Target, a tyrosine specific protein phosphatases domain-containing protein from Chloroflexota: MRRLHWDGCLNVRDLGGLGTHDGRATRWGALVRMDNPGHLTDAGVRALLDYGVKTVIDLRYPAEIARYPHLAEALNSERDRVTLHHIPLLDEDNRTEEDILFARSRDEWHAYVLDRRGETIAEVMRAIAHAVPGAVVLHCTAGKDRTGIISALLLDLVGVVRDDIARDYAVSEEWLRPRTQQWLEPLDEAQRAFALSLMRTAPEYVQFALRYVDERYGGTRAYLQSVGLSPNDLNALRQRLIE

Starting design, a 94-residue minibinder: SRKDLTIKELKERIKEKLEILKKRYPQTKKIVKIIVKMVDELNKEEDIKFLQDLLAILEFVVKYMDDLDMDPNEVLIQALYQAGKEKTEKFLSR

Computed backbone of the complex, before any changes:
């Protein structure tokens, strides 16, 4: 993958150039993951458009979007050049106490998303599979966990080596540090310990998620079929991301 | 300072922060109710550290939750565990 310097954002990368088990690589200019484009300056929005982005998939809650609708407004007269999908990965209003209490760790949170948000995952995958030609941006707020699980499934589907998937996931913590480090300066000891624990993107977290998919669902392809993707959907994803 | 607050004052401040979070993130309604119930049961001198740490953490959460790339429900559960793992495990296992 390759870091992109779109002014205002910190966690922007093209997921091209990742090697597959069969000796191929992911395409450049196909899939970009990033933090909230609401941070983009005017120059950053120009860079996004100049890169050939034609589709943006926003995984955030409706409430988060309401507070940071910057990309739609910043696009202004160029809004028709980009298709905006708002597909909240998480349910804001319909959780049981048991579901809430299950998500006690990052690993349990990943298992929860995989077990309970499969229909939404499928919706995201179909939006990517059938996007118009051009780069697809996938984002949440920091571009780390919600974006990370979708990215991990896509890369694993197309056969990217899992150590490289984990290394891509882990980059987020480091690249976001200039923003998150500003939070740490005024914090007392308890606040700092907590903040640091939340900011981690340990490679083990995504490795657990993919192992969970293997053990519970029989692998990423089987998982995506079980949540509603057709063979044609899966083939379209491969054609977008490989070769 | 949080060090100068009584147990009653700590609980009041914690509930104030939870109400702000519940208003901003309606999906947290159930976990907020669970935390309030837990906090209401804490009345001993030995509980002061947990209440102080939880209040400190919730002040951070109120300020930065929009910028955290995390499920608000997970953030609130993690706040409990950070304030006191054993106390949290005991309460949630009931």
């Amino acid at each position: 993958m390759r870091r992109l310097h779109w002014d205002g954002c910190l966690n922007v990368r093209d997921l091209g150039g990742l090697g597959t088990h069969d000796g191929r690589a992911t395409r450049w200019g196909a899939l970009v993951r990033m933090d909230n484009p609401g941070h983009l300056t005017d120059a950053g929005v120009r860079a996004l458009l100049d890169y050939g982005v034609k589709t943006v998939i926003d995984l955030r809650y409706p409430a988060e979007i309401a507070r940071y609708p910057h990309l739609a407004e910043a696009l202004n007269s160029e809004r028709d050049r980009v298709t905006l999908h708002h597909i909240p990965l998480l349910d804001e209003d319909n959780r049981t106490e048991e579901d809430i209490l299950f998500a006690r760790s990052r690993d349990e949170w990943h298992a929860y998303v995989l077990d309970r948000r499969g229909e939404t995952i499928a919706e995201v995958m179909r939006a990517i599979a059938h996007a118009v030609p051009g780069a697809v941006v996938l984002h949440c707020t920091a571009g780390k966990d919600r974006t990370g699980i979708i990215s991990a499934l896509l890369l694993d589907l197309v056969g990217v080596v899992r150590d490289d998937i984990a290394r891509d996931y882990a980059v987020s913590e480091e690249w976001l540090r200039p923003r998150t480090q500003q939070w740490l300066e005024p914090l007392d000891e308890a606040q700092r310990a907590f903040a640091l624990s939340l900011m981690r993107t340990a490679p083990e977290y995504v490795q657990f998620a993919l192992r969970y998919v293997d053990e519970r669902y029989g692998g990423t392809r089987a998982y995506l079929q079980s949540v509603g993707l057709s063979p044609n959907d899966l083939n379209a994803l491969r054609q977008r991301l490989i070769e | 300072s949080r060090k100068d607050l009584t147990i009653k004052e700590l609980k009041e401040r914690i509930k104030e922060k939870l109400e702000i979070l519940k208003k901003r993130y309606p999906q947290t309604k159930k976990i907020v109710k669970i935390i309030v119930k837990m906090v209401d049961e804490l009345n001993k001198e030995e509980d002061i550290k947990f209440l102080q740490d939880l209040l400190a953490i919730l002040e951070f959460v109120v300020k930065y939750m929009d910028d955290l790339d995390m499920d608000p429900n997970e953030v609130l559960i993690q706040a409990l565990y950070q304030a006191g793992k054993e106390k949290t495990e005991k309460f949630l296992s009931r």

The site includes a target loop around C140, with R146 just beyond, which receives the binder loop carrying D69. Binder helix 3 lies against a hydrophobic target surface formed by W183, L187, F194 and L198, while helix 4 reaches target I100, L101, R104 and W109. All structures and binding effects described here are computed rather than measured. Each trial modifies the incumbent, the best design so far.

## Trial 1

Problem: Binder E59 grazes target Q191, Y64 touches target W183, M70 meets target L198, and I77 rests on target L101 and R104. What follows from E59R, Y64F, M70E and I77R?

Solution: The predicted effect is strongly negative, and the starting design stays. No reliable bound arrangement emerges. Placing charges at the hydrophobic contacts of 70 and 77 is a plausible cause, though neither replacement is isolated.

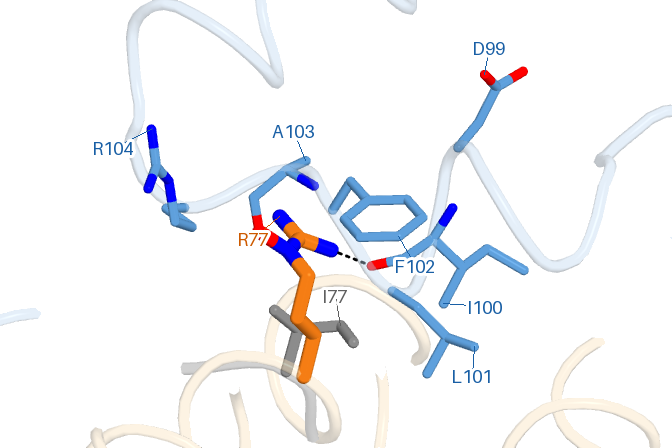
I77R near target I100, L101 and R104, with the old side chain gray, the new one orange and target residues blue. These views use one predicted model apiece and draw its polar contacts as dashes; the text counts only contacts that most of the models share.

## Trial 2

Problem: In helix 2, I34 contacts target E97 and L101; in helix 3, F60 contacts target L187, Q191, F194 and A195. How do I34W and F60I fare?

Solution: Predicted affinity falls, so both are dropped. W34 only brushes its neighbors, and I60 keeps just target L187 and Q191. Isoleucine probably cannot span the surface that the aromatic ring covers.

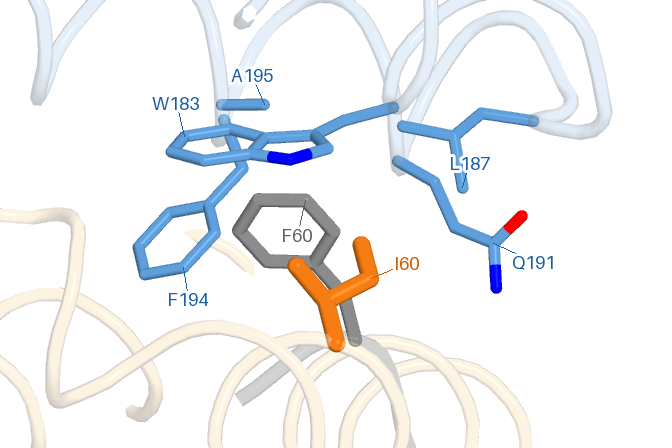
F60I among target L187, Q191, F194 and A195.

## Trial 3

Problem: In helix 4, E74 lies against target W109, and I77 against target L101 and R104. What do E74M and I77V do?

Solution: The modelled interface improves, giving a new incumbent. M74 touches target A103, S105, R106 and W109, while V77 meets target I100 and A103. An uncharged residue may suit the tryptophan's surroundings, and valine may fit more easily.

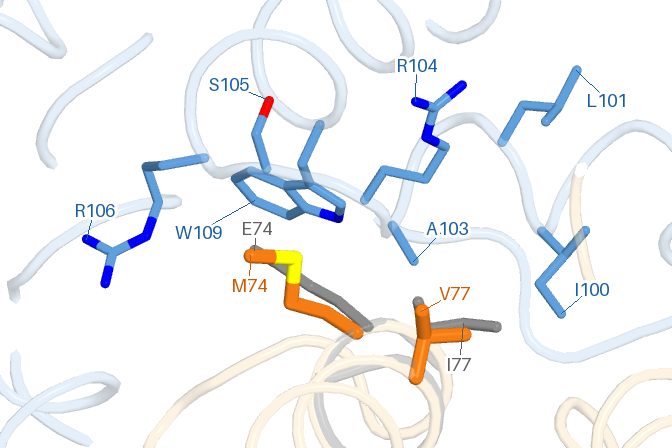
E74M and I77V beside target I100, A103, R106 and W109.

## Trial 4

Problem: Binder D67 ends helix 3 against target W183, and A79 in helix 4 faces target F194. What is the effect of D67E with A79N?

Solution: The pair is disfavored by the calculation and discarded. E67 adds a hydrogen bond to target Y68, but N79 scarcely meets target F194. A polar amide is probably a poor partner for that ring.

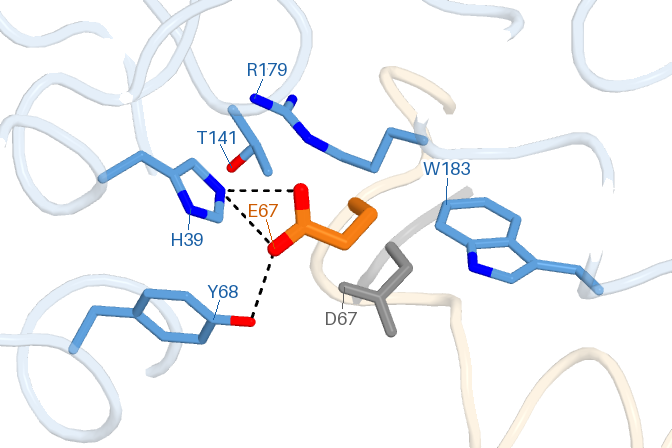
D67E near target Y68 and W183.

## Trial 5

Problem: Binder T6 has no lasting contact, M74 and V77 pack around target A103, and Q78 hydrogen-bonds to the target backbone at A103 and R104. What about T6S, M74E, V77I and Q78R?

Solution: The set is predicted to impair binding and is rejected. E74 forms a salt bridge with target R106, while R78 bonds to the backbone of target S197 and brings its positive charge near R106. Repulsion and the reversal of trial 3 may both contribute.

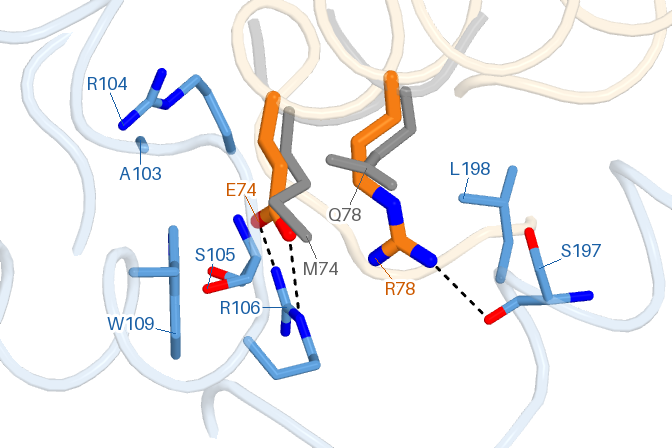
Q78R and M74E with target R104, R106, W109 and S197.

## Trial 6

Problem: Binder R24 is near target R67, Y64 touches target W183, and Y81 touches target R104. Loop residue D71 pairs with target R95 and hydrogen-bonds to target W109. How do R24K, Y64W, D71F and Y81D compare?

Solution: Predicted affinity is about the same, and the incumbent stays. F71 trades polar bonds for packing against target L90 and I100, W64 adds target Q182, and D81 forms a salt bridge with target R104. Gains and losses may cancel.

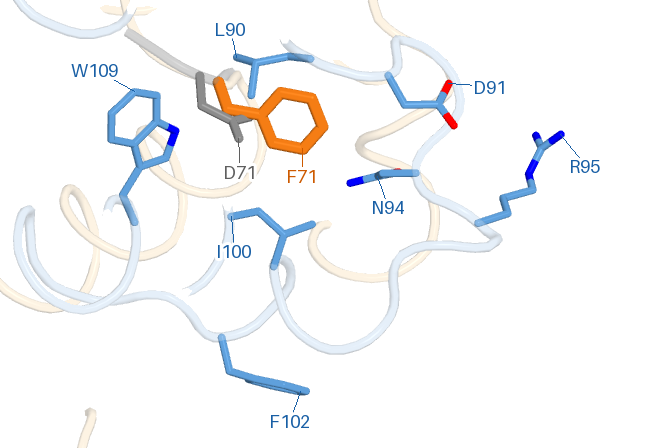
D71F among target L90, R95, I100 and W109.

## Trial 7

Problem: Binder Y64 leans on target W183, and A79 on target F194. What happens with Y64G and A79I?

Solution: The predicted effect is roughly neutral, and neither is kept. G64 nearly loses its contact, I79 retains target F194, and the binder shifts position. A larger nonpolar residue seems tolerable at 79, at least in this pairing.

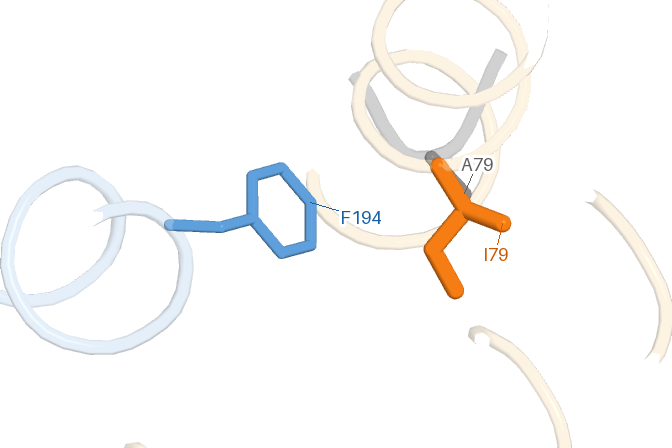
A79I beside target F194.

## Trial 8

Problem: Binder K29 has no stable partner, I34 touches target I100, I57 in helix 3 touches target A190 and F194, and Y81 meets target R104. What do K29E, I34M, I57V and Y81W produce?

Solution: The modelled interface deteriorates, leaving the incumbent in place. W81 keeps its partner, but M34 loses its own and V57 retains only target F194. Reduced hydrophobic packing is a likely reason.

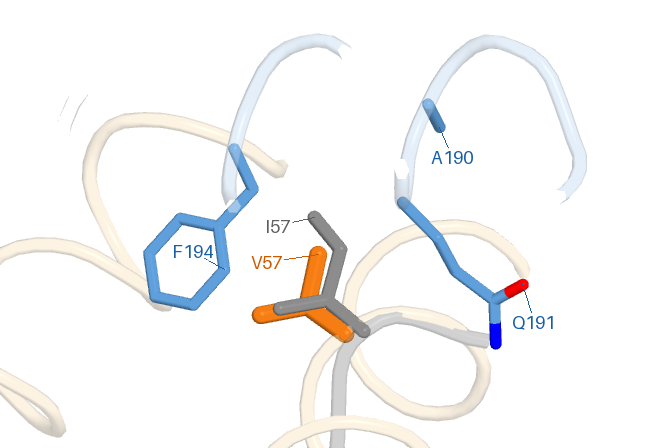
I57V near target A190, Q191 and F194.

## Trial 9

Problem: Binder M74 reaches target A103, S105, R106 and W109. What does M74A do alone?

Solution: Predicted affinity rises, and A74 joins the incumbent. It touches only target W109, but elsewhere K30 gains target I100, M70 gains target L198, and V77 gains target R104. A small side chain may let the surrounding binder settle better, so methionine's extra contacts appear dispensable.

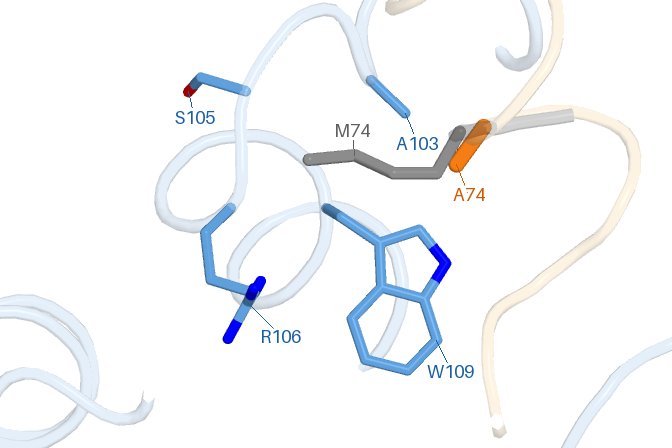
M74A with target A103, S105, R106 and W109.

## Trial 10

Problem: Binder A56, M70, A74 and L92 touch target Q191, L198, W109 and L101, respectively. How do A56S, M70H, A74E and L92F fare?

Solution: The predicted effect is negative, and none is retained. S56 hydrogen-bonds to target D188 and Q191, H70 bonds to target K144, and E74 pairs with target R106. However, binder I34 and V77 both lose target L101. The polar bonds may not repay the lost packing and the cost of shedding water.

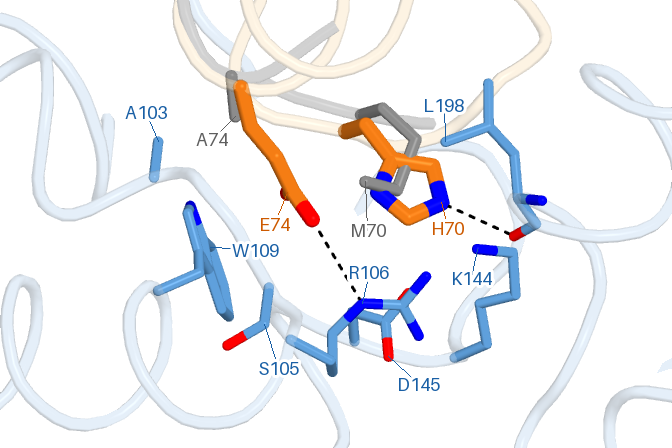
M70H and A74E among target R106, W109, K144 and L198.

## Trial 11

Problem: In helix 3, D53 rests against target A190. What follows from D53A?

Solution: Predicted binding hardly changes, so D53 stays. A53 has no lasting target contact, which suggests that the aspartate's contact contributes little.

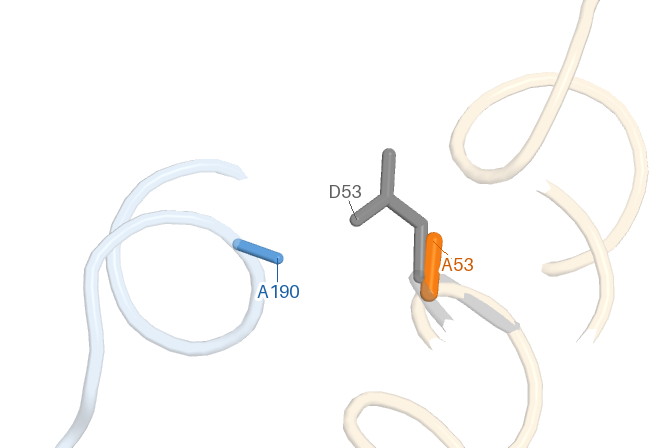
D53A beside target A190.

## Trial 12

Problem: Binder Y25 skims target Y61 and R67, while A56, P72 and Y81 touch target Q191, Y61 and R104, respectively. What is the effect of Y25I, A56P, P72L and Y81Q?

Solution: The combination is disfavored by the calculation and dropped. I25 meets target R67, P56 and Q81 keep their partners, and L72 loses target Y61. Proline often suits a helix start but strains its interior, so removing it at 72 and adding it at 56 could both be costly.

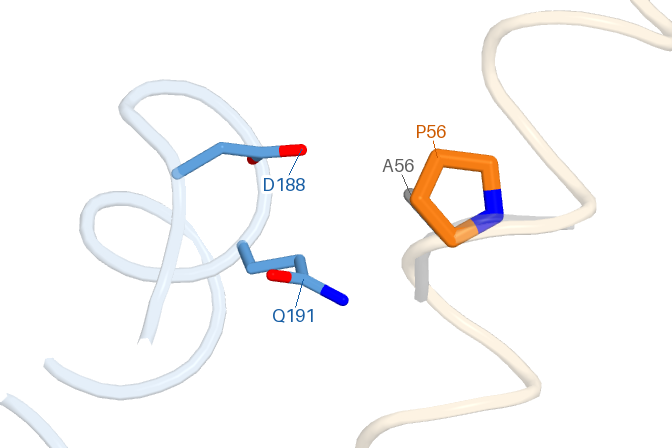
A56P near target D188 and Q191.

## Trial 13

Problem: Binder A56, D67 and M70 contact target Q191, W183 and L198, respectively, and Q82 contacts target A193 and F194. What do A56G, D67E, M70I and Q82H do?

Solution: They are predicted to improve binding, and all four enter the incumbent. G56 keeps a backbone hydrogen bond to target Q191, E67 bonds to target Y68, I70 packs against target W109 and D145, and H82 bonds to target S197. New hydrogen bonds and a reseated loop may help, but no single replacement can take the credit.

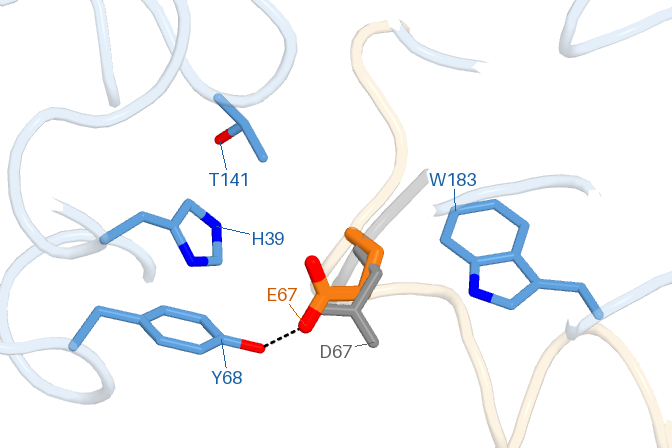
D67E with target H39, Y68, T141 and W183.

## Trial 14

Problem: Binder D53 touches target A190, and A79 touches target F194. What happens with D53E and A79S?

Solution: Predicted affinity falls sharply, and the incumbent stands. Both new residues make only faint contact, and binder F60 and V61 lose target F194. A polar residue at 79 may disturb this hydrophobic cluster, although E53 could share the blame.

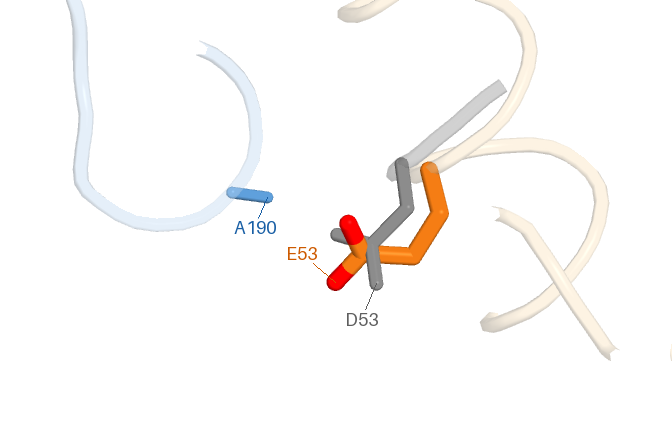
D53E beside target A190.

## Trial 15

Problem: Binder D69 forms a salt bridge with target R146 and hydrogen-bonds to the target backbone at T141, A142, K144, D145 and R146. What does D69N do?

Solution: The calculation shows no clear preference, and D69 stays. N69 gives up the salt bridge and most of that network but hydrogen-bonds to target Y61 and E64. These bonds, with relief of repulsion from target D145, may compensate.

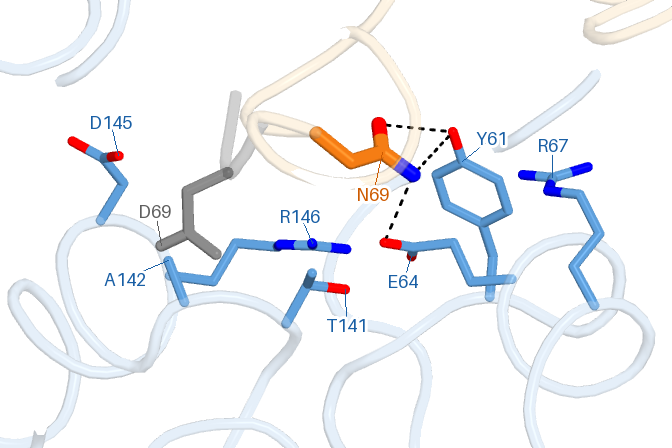
D69N among target Y61, E64, D145 and R146.

## Trial 16

Problem: Binder D53 meets target A190, while D71 touches target L90 and bonds to target R95 and W109. How do D53E and D71E fare?

Solution: The modelled interface deteriorates greatly, and both are rejected. E53 hardly reaches target A190, and E71 keeps only target L90. The longer acid may fit poorly at 71, but trial 6 loses the same bonds without a net penalty. E53, shared with trial 14, is also suspect, though its contacts do not explain so large a drop.

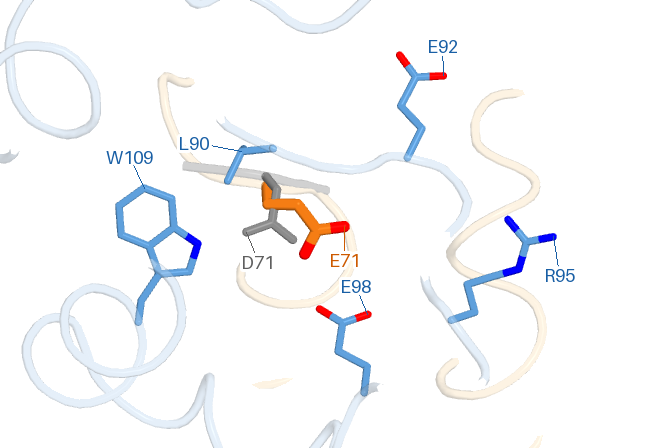
D71E near target L90, R95 and W109.

## Trial 17

Problem: Binder loop residue I70 sits against target W109 and D145. What follows from I70F?

Solution: Predicted affinity is essentially level, so I70 remains. F70 adds target R106 and L198, while binder E67 loses its bond to target Y68. The larger ring seems to fit, with its extra packing perhaps offset nearby.

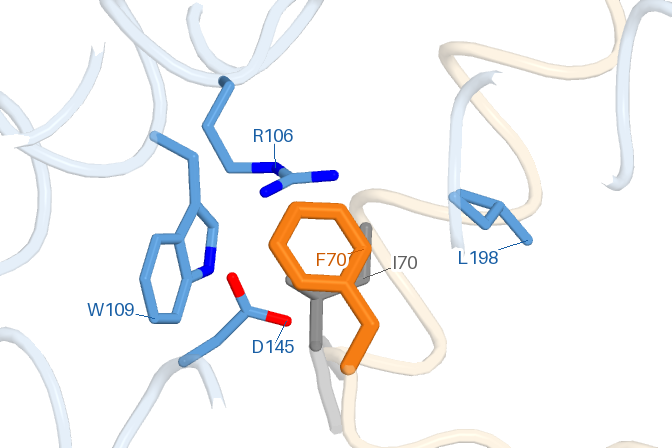
I70F among target R106, W109, D145 and L198.

## What the predictions favor

The best design overall comes from trial 13 and is predicted to bind far better than the start. It carries A56G, D67E, M70I, E74A, I77V and Q82H.

Final design: SRKDLTIKELKERIKEKLEILKKRYPQTKKIVKIIVKMVDELNKEEDIKFLQDLLGILEFVVKYMDELDIDPNAVLVQALYHAGKEKTEKFLSR

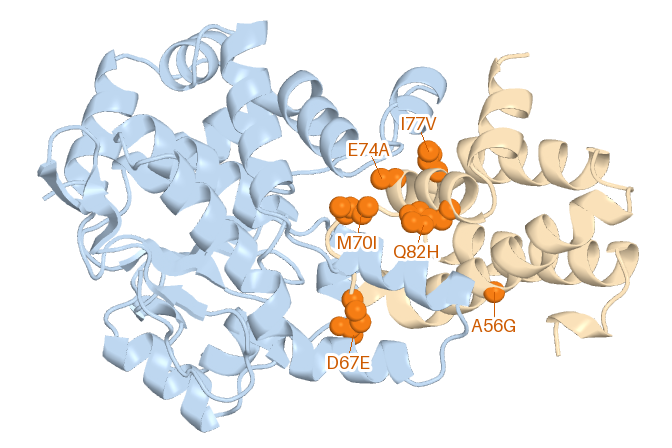
The whole final complex, with the target pale blue, the binder pale orange and side chains that differ from the start as orange spheres.

The predictions favor a nonpolar binder face around target F194, built from I57, aromatic F60, V61, V75 and A79. Binder I31, I34, V77 and L92 cover a second patch at target I100 and L101. The clearest single preference is at binder position 74, beside target W109, where alanine is favored over methionine.

In the binder loop, the calculation accepts hydrophobic isoleucine or phenylalanine at 70 and hydrogen-bonding aspartate or asparagine at 69. Binder E67, D71, Q78 and H82 supply further polar bonds, though their individual worth is untested.

The predictions argue against polar residues at 79, glutamate at 53, 71 or 74, charges at 70 and 77, and smaller side chains at 57 and 60. These cautions all come from combined replacements, so each is an inference. Overall, the modelled interface seems to benefit from new polar bonds when its hydrophobic packing is preserved.